# Side-chain changes in a minibinder against an LPS-assembly lipoprotein

The target was the LPS-assembly lipoprotein of a Rhodospirillaceae bacterium.

Target sequence: MSSSRPAAPGRRAVLGQLGGLAAALALAACGYQPLYGTTSSDGGTGTGTDVVAEMASISVDVIAERRGQILRRLLTERLTPRGRPADPRWRLETQLAETTERIGITETDVATRANLALTATYRLIDLADGSIAFQATTATVTSFNILRDEYATEVSRQSARDAALEQVAEDISRRLAIHFRSQPSP

Starting binder: GDDDEDIEFLEELLEKILEDGDEDAFEAFNNFVFNIAAKGDPELQKLITKLIIIYDKKAEEKEEEDDQ

The two are predicted to dock like this:
């Protein structure tokens, strides 16, 4: 019995609504899973929220640059596959940042690989009152080889970026679904 | 520099989030990162991204310890 920490360990109970770094891990690992295995609409009358309907009422805002356009398309495919809502209830604002860091440096200081990281910070805006209903940050890392041919390296980098964009879209979509599933019935 | 102070501030927020689930710290962290990403400061953004990855791993490790 090693729970002798003076601070209350793991305030994970609030993490599902915050959707932060620790929240995502807690939701995947804790007793939340029984509720995950059942939708909030599984015949229980305690929730009125239809997660699919809430996701479908999200307007995905423009995201800067070409990689942002790709991410916006990936998010739209996951959140609103039937098309943009005519009368959205939510607006999703996203800031996307990309960084590259060389790794696998040899004894002669020559890098042979690099990490490409995408960081997305996003906000779900309640259009009824303009408040931030949910916000979170996610970071995804992919790697690519640094090759002698610069063209081949650029192809490898773009492939890593595409994979990272897919993962970011999946992460955001999952956290939004969790957010809507964890809302108390109105 | 200013970047060093910003990183120390963010690190303090992440510690509060990790240890206590501090909602105010979580809000401050996300707002700060949102604004930095909008400004396009690539060196600061690189440091922030490393910090996020580190703290994601720490959160995963803490959950494993708590389960033991």
């Amino acid at each position: 019995m090693s729970s002798s920490r003076p601070a209350a360990p793991g305030r994970r109970a609030v993490l599902g609504q915050l959707g932060g770094l620790a929240a995502a891990l807690a939701l995947a690992a804790c007793g939340y899973q029984p509720l995950y295995g059942t939708t909030s609409s599984d015949g229980g009358t305690g929730t009125g929220t239809d997660v699919v309907a809430e996701m479908a009422s999200i307007s995905v805002d423009v995201i800067a640059e070409r990689r942002g356009q790709i991410l916006r398309r990936l998010l739209t495919e996951r959140l609103t596959p039937r098309g943009r809502p005519a009368d959205p209830r939510w607006r999703l604002e996203t800031q996307l940042a990309e960084t590259t860091e060389r790794i696998g440096i040899t004894e002669t200081d020559v890098a042979t690989r690099a990490n490409l990281a995408l960081t997305a910070t996003y906000r779900l805006i309640d259009l009824a009152d303009g408040s931030i209903a949910f916000q979170a940050t996610t970071a995804t890392v992919t790697s690519f080889n640094i090759l002698r041919d610069e063209y081949a390296t650029e192809v490898s980098r773009q492939s890593a970026r595409d994979a990272a964009l897919e993962q970011v879209a999946e992460d955001i979509s999952r956290r939004l679904a969790i957010h809507f599933r964890s809302q108390p019935s109105p | 520099g200013d970047d060093d102070e910003d990183i120390e501030f963010l690190e303090e927020l992440l510690e509060k989030i990790l240890e206590d689930g501090d909602e105010d710290a979580f809000e401050a962290f996300n707002n700060f990162v949102f604004n930095i990403a909008a400004k396009g400061d690539p060196e600061l953004q690189k440091l922030i991204t490393k910090l996020i990855i580190i703290y994601d791993k720490k959160a995963e490790e803490k959950e494993e310890e708590d389960d033991q």

All structures and binding effects described here were inferred by computation, not observed in experiments.

## p.Asn30Glu + p.Val33Met

Making p.Asn30Glu + p.Val33Met was predicted to worsen recognition of the target. In the binder's second helix, Asn30 had packed against target Gln135 and Ala136 and hydrogen-bonded to Thr137, while Val33 grazed nearby threonines. The longer replacements may have fitted poorly, but the candidate could not be placed reliably, and the starting design remained the current lead.

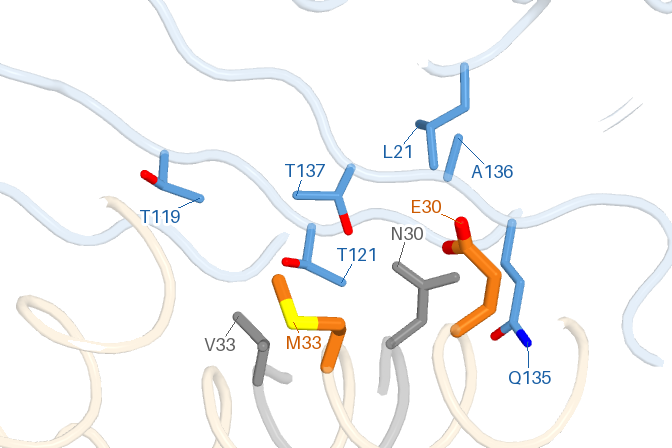
The p.Asn30Glu + p.Val33Met changes near target Thr121, Gln135 and Thr137, with old side chains gray, new ones orange and target residues blue. Only one of the repeated predictions is pictured each time, with dashes for its possible hydrogen bonds; the text follows the consensus of the predictions, so the two can differ.

## p.Phe34Asn + p.Ala38Asn

The predicted outcome of p.Phe34Asn + p.Ala38Asn was a loss of binding. Binder Phe34 had lain across target Glu93, Gln95, Thr121 and Arg123, with Ala38 brushing Gln95. A small amide probably could not replace the ring's broad face, though no trustworthy pose emerged to confirm this.

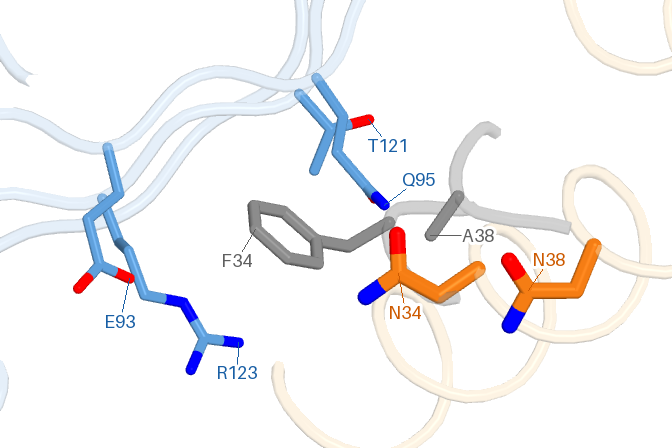
The p.Phe34Asn + p.Ala38Asn changes beside target Glu93, Gln95, Thr121 and Arg123.

## p.Glu23Lys + p.Gln45Asn

The pair p.Glu23Lys + p.Gln45Asn amounted to a neutral change for predicted binding and was not kept. Binder position 23 lost only a faint contact with target Val14. In the third helix, the shorter Asn45 still reached target Ala97 but no longer Thr99, apparently at little cost.

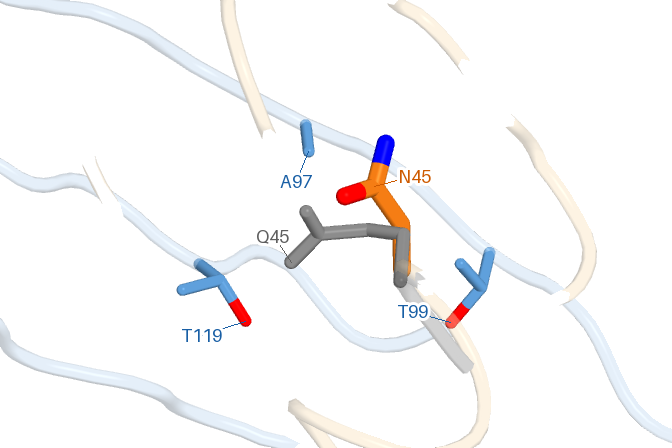
The p.Gln45Asn change near target Ala97, Thr99 and Thr119.

## p.Gly21Ala + p.Phe34Gln

Grafting p.Gly21Ala + p.Phe34Gln onto the current lead left its modelled grip about the same. The binder adopted a different pose, in which the backbone of loop residue Ala21 hydrogen-bonded to target Gln135, and Gln34 to the backbone of target Leu96. These bonds may have offset the lost aromatic packing, but neither change was retained.

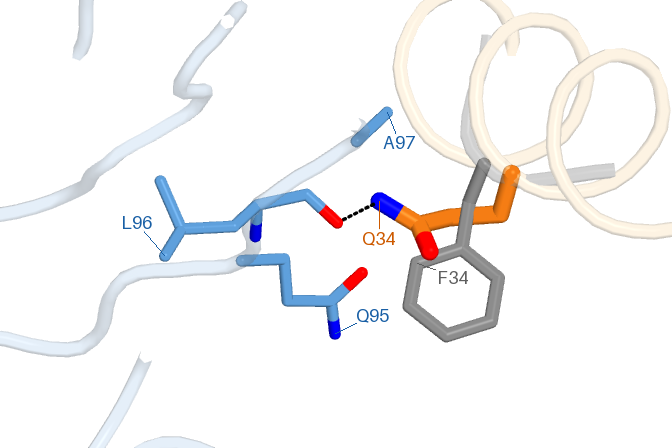
The p.Phe34Gln change near target Gln95, Leu96 and Ala97, with the old binder laid onto the new pose.

## p.Asn31Ala + p.Ala37Ile

With p.Asn31Ala + p.Ala37Ile came a likely better binder, which became the current lead. Binder Ala31 gave up hydrogen bonds to target Arg123 and Gln135, while Ile37 extended alanine's contact with Gln95 to Ala97 and Thr121. The pose shifted, settling binder Val33 on target Thr121 and binder Phe34 on Tyr122. Broader nonpolar packing plausibly outweighed the lost bonds, although neither change was tested alone.

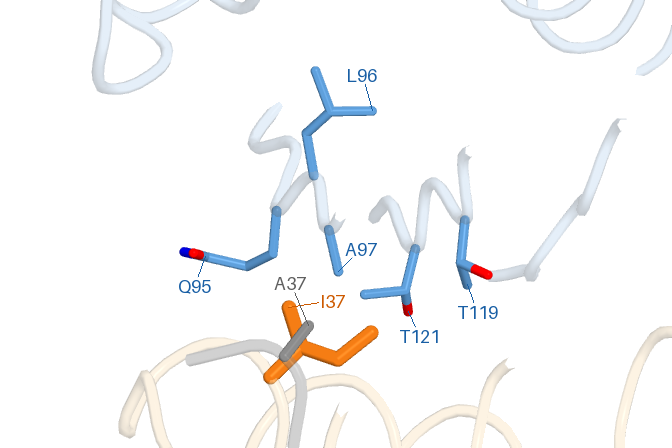
The p.Ala37Ile change against target Gln95, Ala97 and Thr121.

## p.Ile53Phe + p.Ala59Gln

With p.Ile53Phe + p.Ala59Gln, the computed association seemed to deteriorate, and the pair was dropped. In the binder's third helix, Phe53 added target Ala117 to the existing Val141 contact, and the previously free position 59 hydrogen-bonded to the backbone of target Leu15. However, the pose moved and binder Lys50 lost its salt bridge to target Glu101. The bulky ring may have displaced the helix.

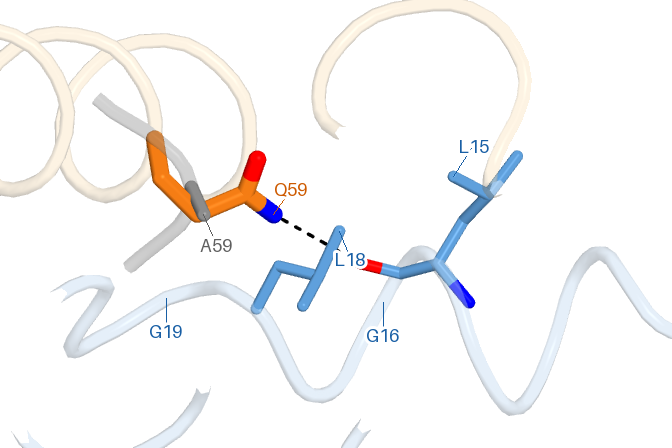
The p.Ala59Gln change near target Leu15, Gly16 and Leu18.

## p.Phe26Lys + p.Asp56Met

Making p.Phe26Lys + p.Asp56Met was expected to improve recognition, and both were carried forward. Binder position 26 traded glancing contacts with target Gln135 and Ala136 for one with Leu27, and position 56 left Leu18 to skim Ala139. The benefit may have come from the shifted pose, which brought binder Phe29 onto target Thr137 and binder Thr49 onto Thr99 and Ala117. The Lys50 salt bridge vanished here too, so it appeared dispensable.

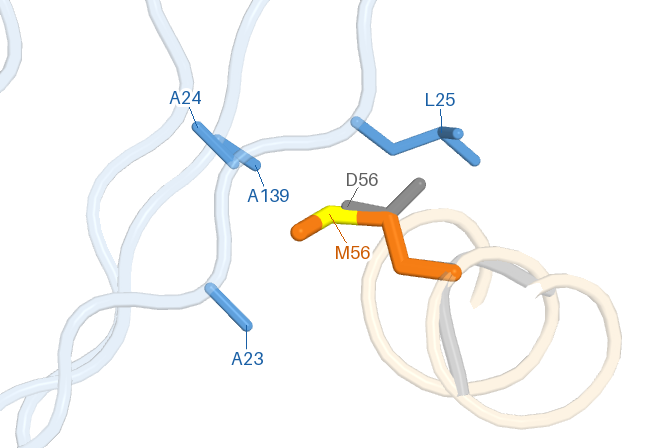
The p.Asp56Met change near target Leu25 and Ala139, with the old binder laid onto the new pose.

## p.Lys50Ser + p.Met56Lys + p.Glu61Phe

The modelled result of p.Lys50Ser + p.Met56Lys + p.Glu61Phe was weaker binding, so the current lead stood. Binder position 50 lost its light touch on target Thr99, and position 61 stayed uninvolved. In a different pose, Lys56 hydrogen-bonded to the backbone of target Ala139, where methionine had rested lightly. That bond apparently did not compensate for the rearrangement.

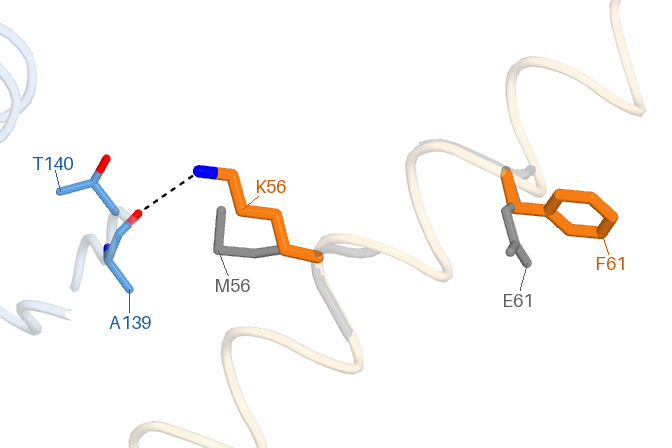
The p.Met56Lys + p.Glu61Phe changes with target Ala139 and Thr140, the old binder laid onto the new pose.

## p.Ile52Arg + p.Glu60Leu

The pair p.Ile52Arg + p.Glu60Leu proved a severe downgrade to predicted binding and left the pose uncertain. Binder Ile52 had packed on target Thr119, whereas Glu60 had no lasting partner. The likelier cause was therefore arginine, a long, charged side chain in a small, uncharged patch.

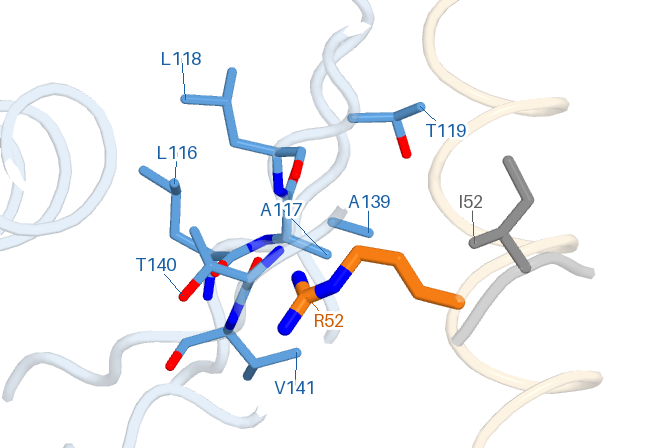
The p.Ile52Arg change near target Ala117, Thr119, Ala139 and Val141, with the candidate laid onto the earlier pose.

## p.Lys26Arg + p.Ala38Leu + p.Gln68Val

Adding p.Lys26Arg + p.Ala38Leu + p.Gln68Val to the current lead loosened its predicted grip. Binder Arg26 lost lysine's slight contact with target Leu27, Leu38 packed on Gln95 as alanine had, and the terminal position 68 remained free. This candidate took a different pose and was discarded, with no clear explanation in these contacts.

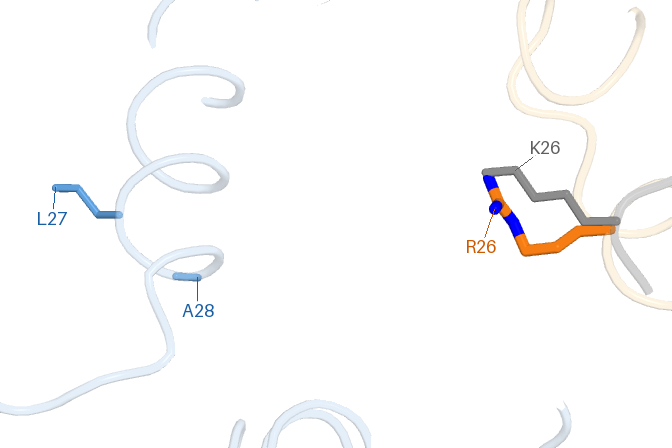
The p.Lys26Arg change near target Leu27 and Ala28.

## p.Asn30Leu + p.Ala38Arg

The changes p.Asn30Leu + p.Ala38Arg gave a likely far poorer binder than the current lead, with no dependable pose. Leucine could not reproduce binder Asn30's side-chain hydrogen bonding to target Thr137. Arginine also put bulk and charge where binder Ala38 had sat against target Gln95, so either change could have contributed.

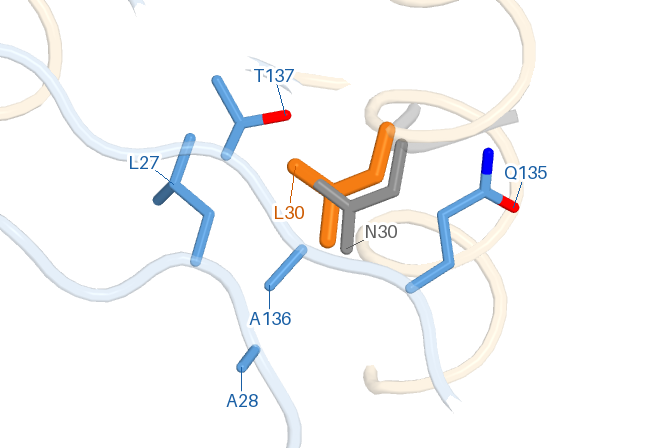
The p.Asn30Leu change beside target Gln135, Ala136 and Thr137, with the candidate laid onto the earlier pose.

## p.Asn30Asp + p.Thr49Val + p.Ile53Val

With p.Asn30Asp + p.Thr49Val + p.Ile53Val, the modelled association seemed to improve, and the candidate became the current lead. Binder Asp30 kept asparagine's packing and its bond to the side chain of target Thr137, though not to the backbone. Val49 surrendered a hydrogen bond to target Thr119 but added Ala97 and Glu98 to its packing on Thr99 and Ala117. Val53 released target Ala117 and held Val141.

As the pose shifted, binder Phe34 gained target Thr94 and binder Ile37 lost Thr121. Compact valines may have suited this shallow strand surface, but credit belonged to the set.

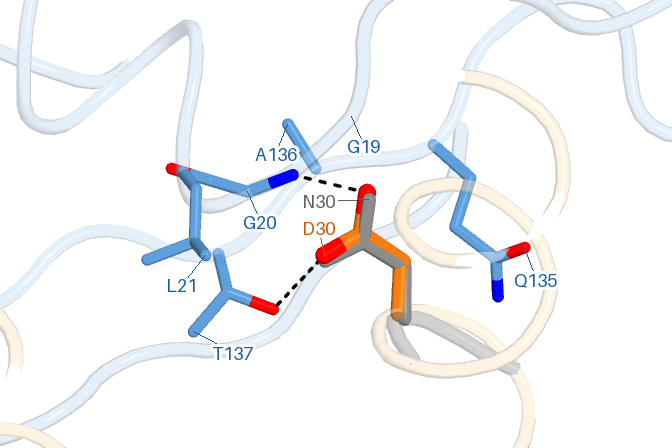
The p.Asn30Asp change beside target Gln135, Ala136 and Thr137, with the old binder laid onto the new pose.

## p.Gln45Asn + p.Glu63Ala

Making p.Gln45Asn + p.Glu63Ala was predicted to improve recognition, and the pair joined the current lead. Binder Asn45 only brushed target Ala97, where glutamine had packed, and Ala63 lost faint contacts with target Leu25 and Ala28. The pose shifted and binder Phe34 left target Thr94. These losses did not explain the gain, and Asn45 had earlier been part of a neutral pair.

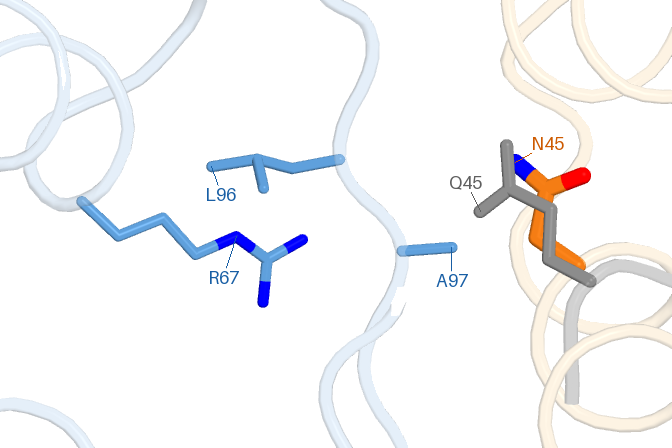
The p.Gln45Asn change near target Arg67, Leu96 and Ala97.

## p.Phe32Leu + p.Glu64Ala

The computed outcome of p.Phe32Leu + p.Glu64Ala was no real change in binding, and neither was kept. Despite a shift in pose, neither binder position steadily touched the target before or after, which probably explained the tolerance.

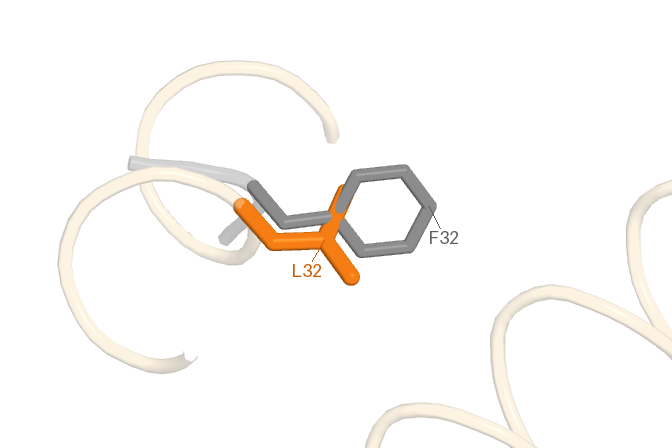
The p.Phe32Leu change, with no target residue close enough to draw.

## p.Lys26Arg + p.Ile37Lys

The pair p.Lys26Arg + p.Ile37Lys was a large downgrade to expected binding. Binder position 26 lost a marginal contact with target Ala136. Lys37 kept isoleucine's packing on target Gln95 and Ala97 but replaced that on Thr121 with hydrogen bonds to Thr119 and Thr121. The shifted pose also added packing for binder Phe34 and Val49. Burying a charge without an acidic partner may have cost more than these contacts returned, though Arg26 had also appeared in an earlier weaker candidate.

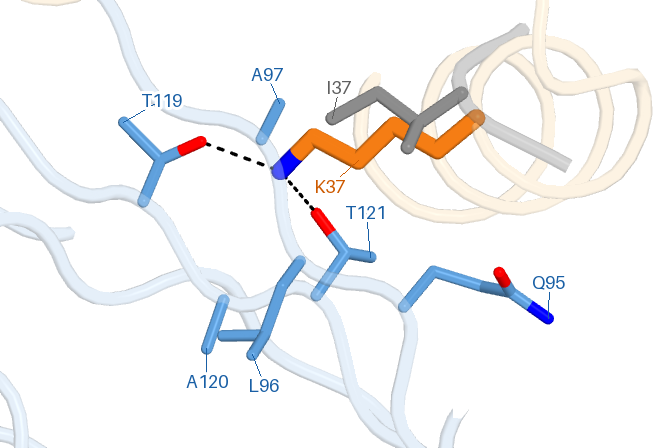
The p.Ile37Lys change among target Gln95, Ala97, Thr119 and Thr121.

## p.Ala38Lys + p.Leu47Ala

Grafting on p.Ala38Lys + p.Leu47Ala left the predicted grip essentially unchanged, and the current lead stayed. In a shifted pose, binder Lys38 packed on target Gln95 like alanine, but approached the similarly charged Arg123, which may have cancelled any benefit. Binder position 47 had no stable target contact in either form.

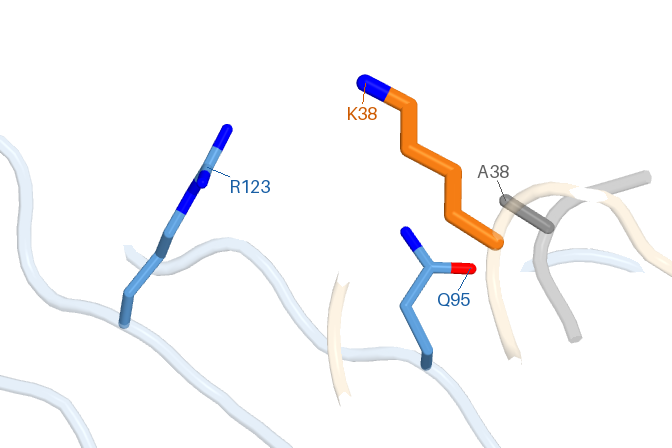
The p.Ala38Lys change beside target Gln95 and Arg123.

## What this target wants from a binder

The best design carried p.Phe26Lys + p.Asn30Asp + p.Asn31Ala + p.Ala37Ile + p.Gln45Asn + p.Thr49Val + p.Ile53Val + p.Asp56Met + p.Glu63Ala. It was predicted to bind far better than the starting design, with a confidently modelled interface.

Final binder: GDDDEDIEFLEELLEKILEDGDEDAKEAFDAFVFNIIAKGDPELNKLIVKLIVIYMKKAEEKAEEDDQ

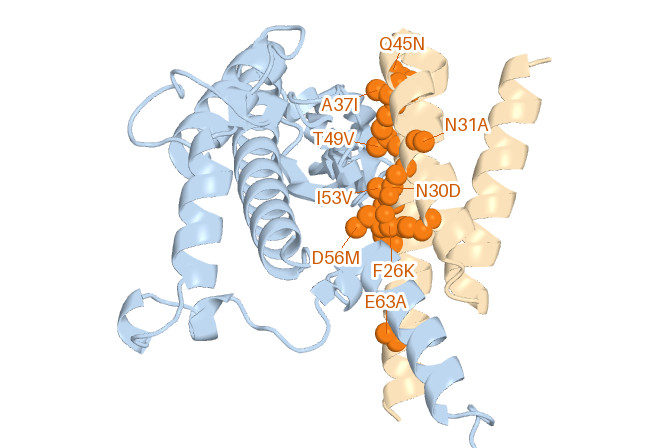
The final complex, with the target pale blue, the binder pale orange and side chains differing from the start as orange spheres.

The predictions favored two helices laying mostly nonpolar side chains across the target's strands. On the binder's second helix, that meant a broad aromatic Phe34 over target Glu93, Gln95 and Thr121 to Arg123, and a branched Ile37 over Gln95, Ala97 and Thr121, supported by Phe29 and Val33. Binder position 30 suited a short polar residue, Asn or Asp, bonding to target Thr137. Nothing tried at 38 improved on alanine.

On the third helix, the predictions favored Val49 against target Ala97 to Thr99 and Ala117, Ile52 on Thr119, Val53 on Val141 and Met56 on Ala139, with binder Lys46 resting on Thr99.

They argued against positive charge at binder positions 37, 52 and 56, arginine at 26, glutamate or leucine at 30, and a bulky ring at 53, although each was tested only alongside other changes. Overall, close packing appeared to matter more than extra hydrogen bonds.